# Side-chain swaps in a minibinder against a Burkholderiales plasmid stabilization protein

The target is a plasmid stabilization protein from Burkholderiales.

Target sequence: MSGNFKVRYTDEARNDLIELFDFLLQEAETIEDFDHAQDAIDTLRDEVEHRLGRAPFLYRKSSAGSVFQRELIIPLRGRGYVALYEIENAGTVTVLALRHQREDDYH

Starting binder sequence: MKKKKKLSKKERLERYEKAEKYAEKYFKKFKKKLPEALSDPENREKVFNGLKRTFELFFGPYVEEEEEEQ

The two are predicted to dock like this:
């Protein structure tokens, strides 16, 4: 059974999704690449919602951020993504930001 | 801070209109990048409809889970 957390995005996190998609489209050189960009964004959203919807307490607190913030690292087909989130109430997780994984994220 | 209501018909329409505006913006950008590929009407339709779908997911009624009314 999946967890009972509802996953929501702030406006900033939605803009981050747009920017991540924009980045993938800038790399696209064919119509097939466009399809892959859409698949990547859909998969990223599915992973975030699935993992945070099930067990948002499993992932580490941000070492560089607010004491209430947590990070989920999502490896996805040769790319890494980081979702910054908070657990708001019993049953709700709010995604605050999304970005590409950087070298600093694994130290 | 938790949202516990369904979107009204007006709010859903506004989100679809926003998604279409983003799709138009990105379609123009992508068409400049791939002008030969997008000279084909089937490719234009596929790309524009794909963009609409993607931005509808970002802004549309399915971004928030359905909630019971209090």
């Amino acid at each position: 059974m999946s967890g009972n957390f509802k996953v929501r995005y702030t406006d900033e996190a939605r803009n981050d999704l747009i920017e991540l998609f924009d980045f993938l489209l800038q790399e696209a050189e064919t119509i097939e690449d466009f399809d892959h960009a859409q698949d990547a964004i859909d998969t990223l959203r599915d992973e975030v919602e699935h993992r945070l919807g099930r067990a948002p307490f499993l992932y580490r607190k941000s070492s560089a951020g607010s004491v209430f913030q947590r990070e989920l690292i999502i490896p996805l087909r040769g790319r890494g993504y980081v979702a910054l989130y908070e657990i708001e109430n019993a049953g709700t997780v709010t995604v605050l930001a999304l970005r590409h994984q950087r070298e600093d994220d694994y130290h | 801070m938790k949202k516990k209501k369904k979107l009204s018909k007006k709010e859903r329409l506004e989100r679809y209109e926003k998604a279409e505006k983003y799709a138009e913006k990105y379609f123009k950008k992508f068409k400049k990048k791939l002008p030969e590929a997008l000279s084909d009407p089937e490719n234009r339709e596929k790309v524009f409809n794909g963009l609409k779908r993607t931005f509808e997911l970002f802004f549309g009624p399915y971004v928030e889970e359905e909630e019971e009314e209090q």

Every structure and outcome here is a computed prediction, and none draws on a binding measurement.

## 1. Met1 to Gly and Lys2 to Tyr

With Met1 swapped to Gly and Lys2 to Tyr, the binder ranks better than the starting design, and both swaps are carried forward. These positions lie in the binder's N-terminal loop and make no steady contact with the target before or after, so the contacts leave the gain unexplained.

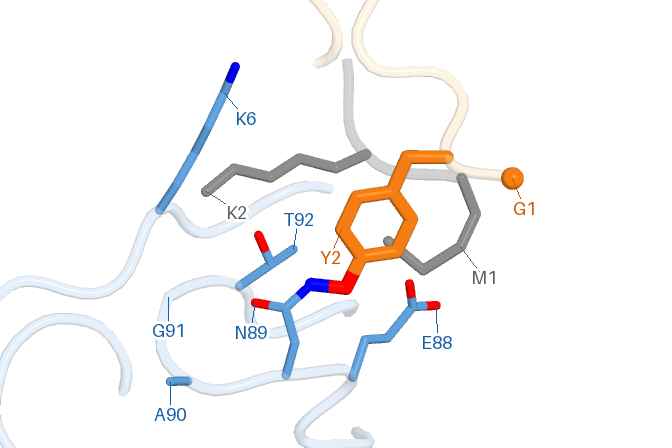
Met1 to Gly and Lys2 to Tyr, with old side chains in gray, new ones in orange and target residues, including Lys6, Glu88 and Asn89, in blue. These views use one predicted model apiece and draw its polar contacts as dashes; the text follows the consensus of the predictions, so the two can differ.

## 2. Ala37 to Tyr and Leu57 to Tyr

Swapping Ala37 to Tyr and Leu57 to Tyr gives a design that scores below the best design so far, and neither swap stays. In binder helix 2, Tyr37 rests on target Ile31, as alanine does. In helix 3, Leu57's backbone hydrogen bond to target Arg45 gives way to a hydrogen bond from Tyr57 to target Tyr9 and packing against Tyr9, Leu17, Ile41 and Arg45. However, binder Asn43 and Lys46 leave target Ile31, and binder Leu34 leaves target Glu29. The added bulk may unseat the binder around Ile31, though neither tyrosine is tested alone.

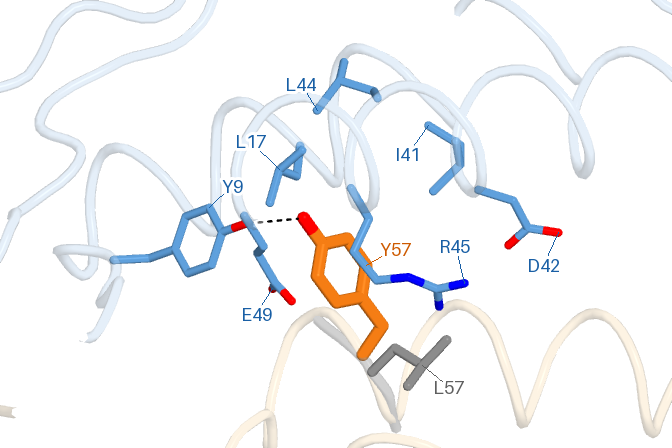
Leu57 to Tyr, with target Tyr9, Leu17, Ile41 and Arg45.

## 3. Glu65 to Leu

Glu65 to Leu leaves the ranking about level and is not adopted. The glutamate, in the binder's C-terminal loop, only grazes target Lys6, and leucine finds no lasting partner. Binder Tyr62 also loses its packing on target Arg14, apparently at little cost.

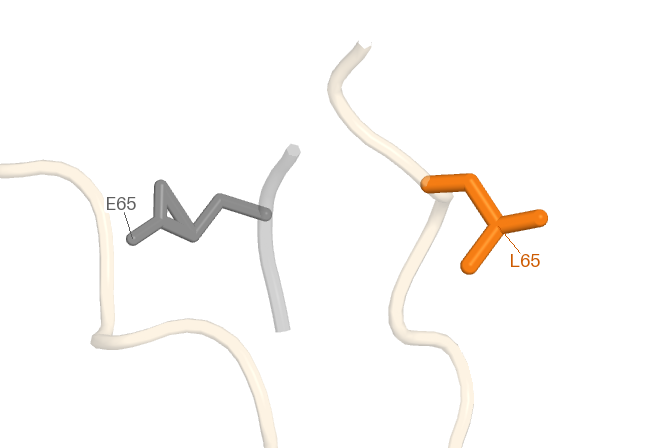
Glu65 to Leu, with the old binder laid onto the new pose and no target residue near enough to draw.

## 4. Tyr22 to Leu

Tyr22 to Leu scores about the same as the best design so far, so tyrosine stays. Either side chain reaches from binder helix 1 to target Ile18, suggesting that this hydrophobic contact needs no aromatic ring. Binder Tyr26 trades its hydrogen bond with target Asp22 for packing on Ile18, and binder Phe59 gains contact with target Arg14.

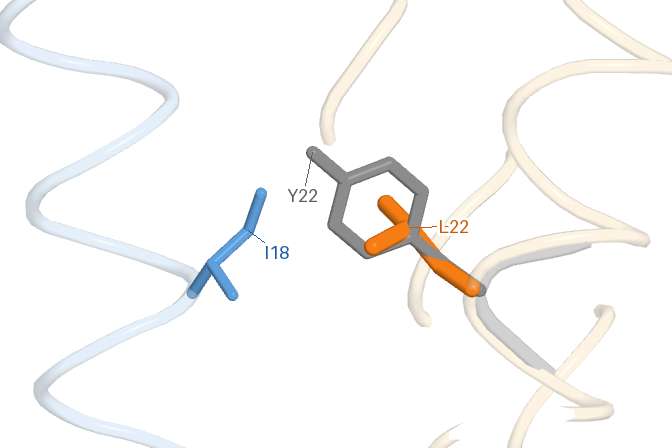
Tyr22 to Leu, beside target Ile18.

## 5. Phe58 to Tyr and Tyr62 to Trp

Phe58 to Tyr, paired with Tyr62 to Trp, is inferior by the score and is discarded. In binder helix 3, Phe58 lies against target Leu17, Ile18, Phe21, Ile41 and Arg45, and its backbone hydrogen-bonds to Arg14. Tyrosine loses that bond and the Phe21 contact. In the following loop, Trp62 keeps target Arg14 but exchanges Tyr9 for Arg45, while binder Lys46 leaves target Ile31. A hydroxyl may sit poorly in the largely nonpolar patch around position 58, but the tryptophan could also be responsible.

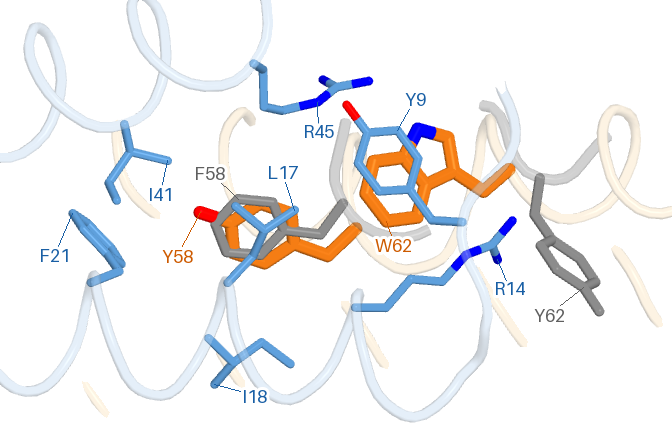
Phe58 to Tyr and Tyr62 to Trp, with target Tyr9, Arg14, Leu17, Ile18, Phe21 and Arg45.

## 6. Lys33 to Leu and Pro61 to Glu

Lys33 to Leu with Pro61 to Glu is predicted to bind more weakly, and the pair is dropped. From binder helix 1, Lys33 hydrogen-bonds to the target backbone at Leu25, Gln26 and Ala28. Leucine's side chain cannot do this and instead lies against Glu29, Thr30, Ile31 and Phe34. Loop residue Glu61 forms a salt bridge with target Arg14, whereas proline only brushes Arg45. The binder's pose changes, perhaps because the lysine helps fix it, although the two swaps cannot be separated.

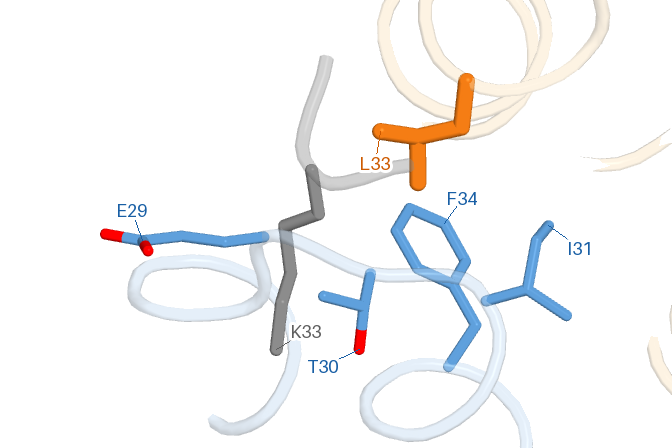
Lys33 to Leu, with the old binder laid onto the new pose, beside target Glu29, Thr30, Ile31 and Phe34.

## 7. Leu51 to Trp

Leu51 to Trp ranks far worse than the best design so far, and leucine is retained. It projects from binder helix 3 onto target Phe21 and Phe34, an aromatic surface well suited to a hydrophobic side chain. With tryptophan, the binder cannot be placed reliably on the target. The likely explanation is that the large, rigid indole does not fit the space leucine fills.

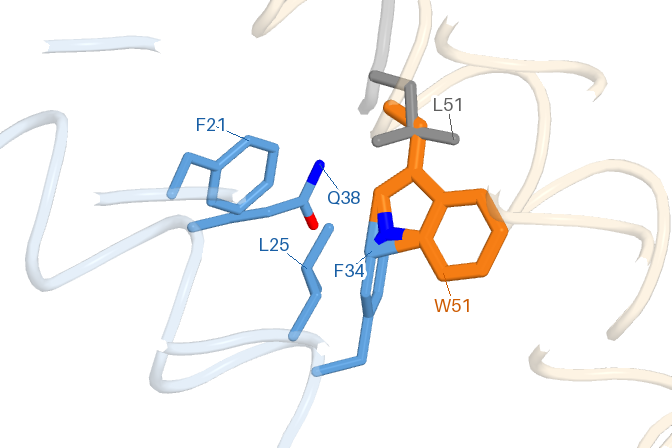
Leu51 to Trp, with target Phe21, Leu25, Phe34 and Gln38.

## 8. Pro61 to Asp and Tyr62 to Leu

Pro61 to Asp and Tyr62 to Leu together make little difference to the score and are not kept. The binder loop gives up proline's faint contact with target Arg45 and tyrosine's packing on target Tyr9 and Arg14, and neither replacement engages the target steadily. Binder Tyr26 again trades its bond to target Asp22 for packing on Ile18. The loop's contacts appear dispensable.

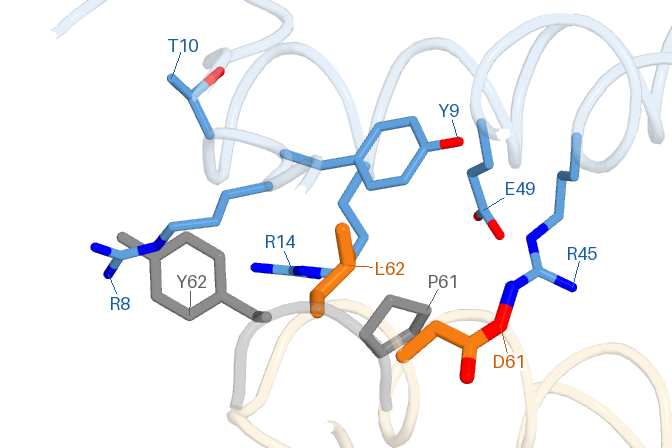
Pro61 to Asp and Tyr62 to Leu, near target Tyr9, Arg14 and Arg45.

## 9. Thr54 to Gln

Thr54 to Gln is predicted to bind more tightly and becomes the best design so far. In binder helix 3, threonine touches target Phe21 and hydrogen-bonds to Gln38. Glutamine keeps both interactions, adds packing on Ile41, and forms hydrogen bonds with Asp42 and Arg45. Its length and its amide, which can both donate and accept hydrogen bonds, probably suit this boundary between nonpolar and charged surface.

Elsewhere, binder Lys33, Leu57 and Gly60 gain contacts with target Gln26, Arg45 and Arg14, respectively. Binder Tyr22 leaves target Ile18, Phe55 leaves Phe21, and Tyr26 loses its hydrogen bond to Asp22.

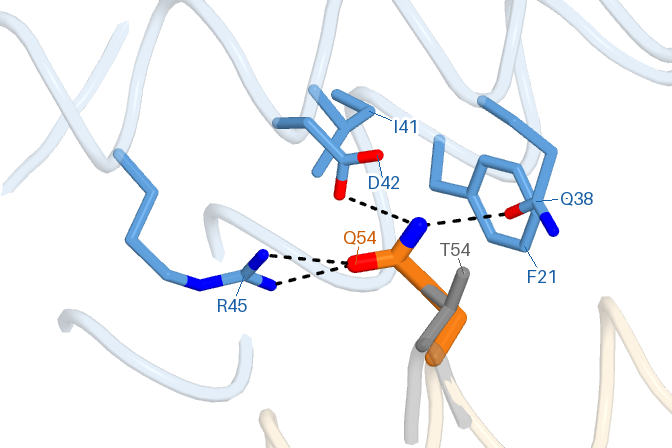
Thr54 to Gln, with target Phe21, Gln38, Ile41, Asp42 and Arg45.

## 10. Phe55 to Thr

Phe55 to Thr scores far below the best design so far and is rejected. The phenylalanine in binder helix 3 covers target Ile18, whereas the small, polar threonine holds no steady contact. Binder Gly50 and Gln54 also lose their hydrogen bonds to target Gln38, and a new salt bridge between binder Arg15 and target Asp11 does not compensate. The ring probably both buries hydrophobic surface and helps keep the helix seated.

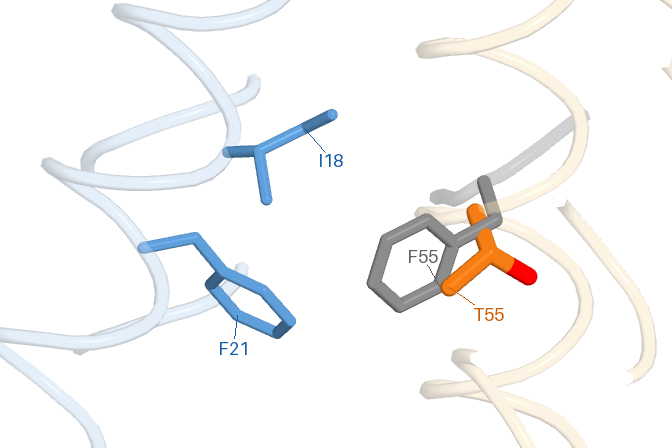
Phe55 to Thr, beside target Ile18 and Phe21.

## 11. Arg53 to His and Gln54 to Asn

With Arg53 swapped to His and Gln54 to Asn, the design is far inferior by the score, so both swaps are abandoned. These changes in binder helix 3 remove polar links to the target. Histidine loses arginine's salt bridge with Asp42 and only skims Gln38 and Asp42. Asparagine keeps Phe21 but loses Ile41 and the hydrogen bonds to Gln38, Asp42 and Arg45. Both side chains may be too short, and histidine is usually uncharged, but their separate costs are unknown.

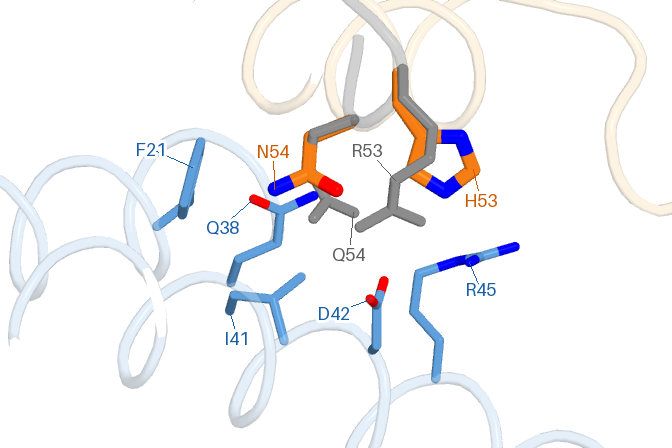
Arg53 to His and Gln54 to Asn, with target Phe21, Gln38, Ile41, Asp42 and Arg45.

## 12. Leu57 to Val

Leu57 to Val ranks alongside the best design so far, which keeps its leucine. Both side chains lean from binder helix 3 onto target Arg45, and with valine, binder Phe55 regains target Phe21. A modest aliphatic group seems sufficient against the arginine.

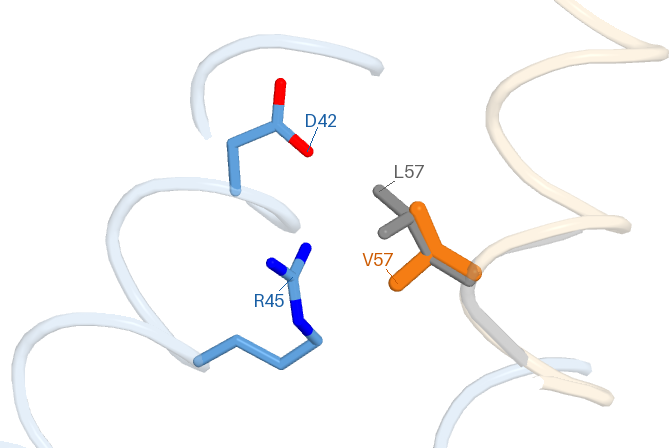
Leu57 to Val, beside target Asp42 and Arg45.

## 13. Gly60 to Tyr and Glu64 to Tyr

The score hardly moves with Gly60 to Tyr and Glu64 to Tyr, and neither is carried forward. Both lie in the binder's C-terminal loop. Glycine's backbone hydrogen bond to target Arg14 dwindles to a glancing contact, and position 64 moves from brushing target Glu49 to brushing Lys6, Val7 and Arg8. Neither ring finds a surface to settle on.

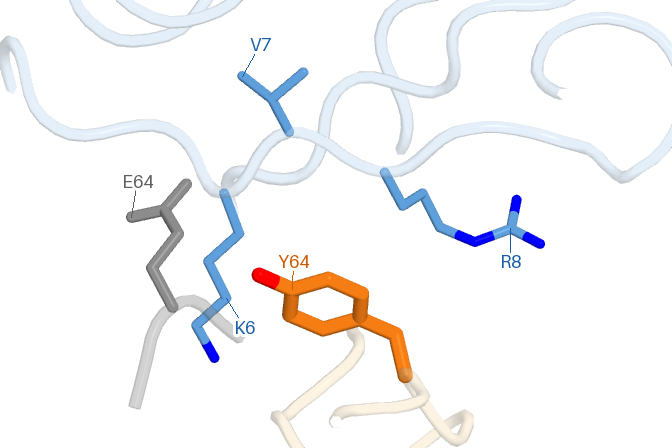
Glu64 to Tyr, with the old binder laid onto the new pose, near target Lys6, Val7 and Arg8.

## 14. Val47 to Glu and Tyr62 to Trp

Combining Val47 to Glu with Tyr62 to Trp ranks worse, and the pair is set aside. Val47, in binder helix 3, sits against target Phe34. Glutamate shifts to Ile31 and brings its negative charge close to target Asp35. Loop residue Trp62 packs on target Arg14, which tyrosine only grazes. The contacts of helix 1 also rearrange, and binder Lys29 loses its salt bridge with target Asp22. Repulsion and lost hydrophobic packing at position 47 are plausible causes, but Trp62 also appears in the lower-ranked design of round 5 and may contribute.

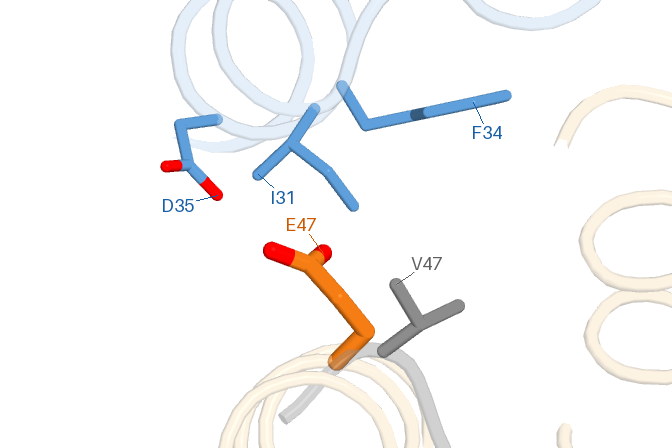
Val47 to Glu, with target Ile31, Phe34 and Asp35.

## 15. Lys3 to Gln and Phe58 to Trp

Lys3 to Gln with Phe58 to Trp is predicted to bind more weakly than the best design so far and is not retained. Position 3, in the binder's N-terminal loop, has no steady target contact either way. Trp58 keeps the packing on target Leu17, Ile18, Phe21 and Ile41, but binder positions 58 and 60 lose their backbone hydrogen bonds to target Arg14, and binder Gln54 leaves Ile41. The larger ring may crowd the end of helix 3. Gln3 cannot be excluded, since round 1 shows that distant swaps can move the score.

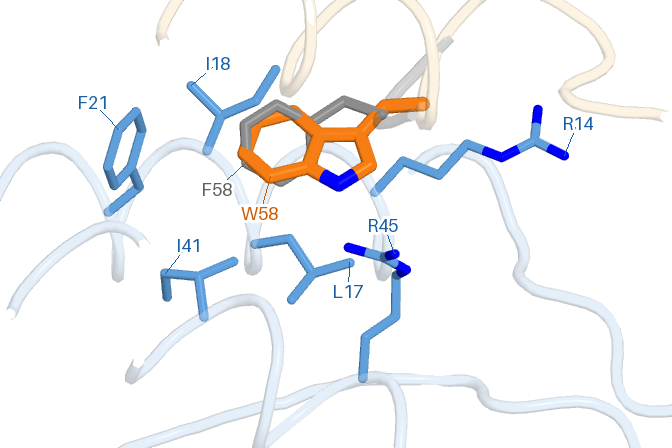
Phe58 to Trp, with target Arg14, Leu17, Ile18, Phe21 and Ile41.

## 16. Phe58 to Ile and Gly60 to Val

Phe58 to Ile together with Gly60 to Val is superior by the score, and both swaps are kept. Isoleucine preserves the backbone hydrogen bond to target Arg14 and packs on Arg14, Leu17 and Ile18, giving up Phe21 and Ile41. Loop residue Val60 loses glycine's bond to Arg14 and has no steady partner. Meanwhile, binder Tyr22 regains target Ile18 and binder Phe55 regains target Phe21. A compact side chain at 58 may let these neighbors settle closer, consistent with rounds 5 and 15, though neither swap is isolated.

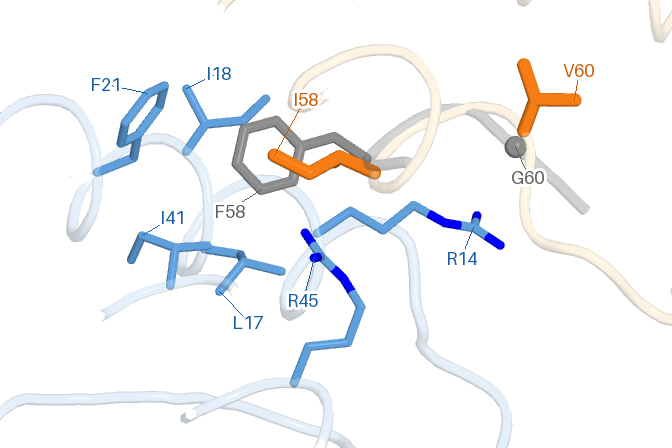
Phe58 to Ile and Gly60 to Val, with target Arg14, Leu17, Ile18, Phe21 and Ile41.

## The final design and what the target favors

The design from round 16 is the best overall. It carries Met1 to Gly, Lys2 to Tyr, Thr54 to Gln, Phe58 to Ile and Gly60 to Val, ranks far better than the start, and has a confidently predicted interface.

Final binder sequence: GYKKKKLSKKERLERYEKAEKYAEKYFKKFKKKLPEALSDPENREKVFNGLKRQFELIFVPYVEEEEEEQ

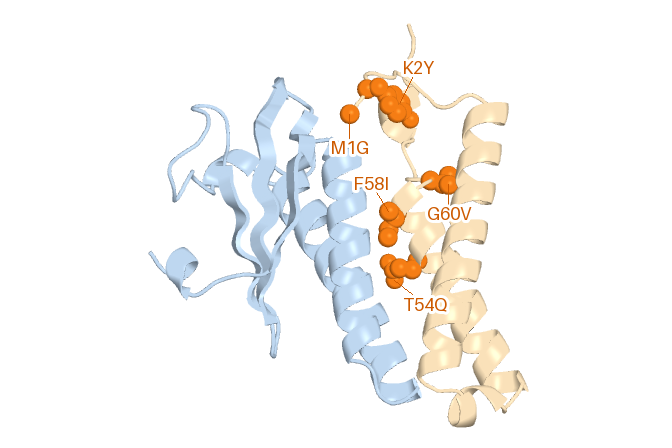
The whole final complex, with the target in pale blue, the binder in pale orange and side chains that differ from the start as orange spheres.

The predictions favor a binder whose helix 3 covers target Leu17, Ile18, Phe21 and Phe34 with hydrophobic side chains of fitting size. Single swaps support leucine over tryptophan at binder position 51 and phenylalanine over threonine at 55. Paired swaps suggest, less firmly, valine at 47 and isoleucine at 58. Beside this patch, target Gln38, Asp42 and Arg45 appear to want long polar partners, most clearly binder Gln54 and probably Arg53.

Helix 1 supplies Tyr22 against target Ile18, Phe30 against Leu25 and Phe34, Lys29 against Asp22, and Lys33 against the backbone of Gln26 and Ala28. Binder position 22 tolerates leucine, position 57 tolerates valine, and several swaps in the C-terminal loop change little. The predictions argue against extra bulk at 51 and a small polar residue at 55. More tentatively, they disfavor larger rings at 58, shorter side chains at 53 and 54 together, loss of Lys33, and an acidic residue near target Asp35.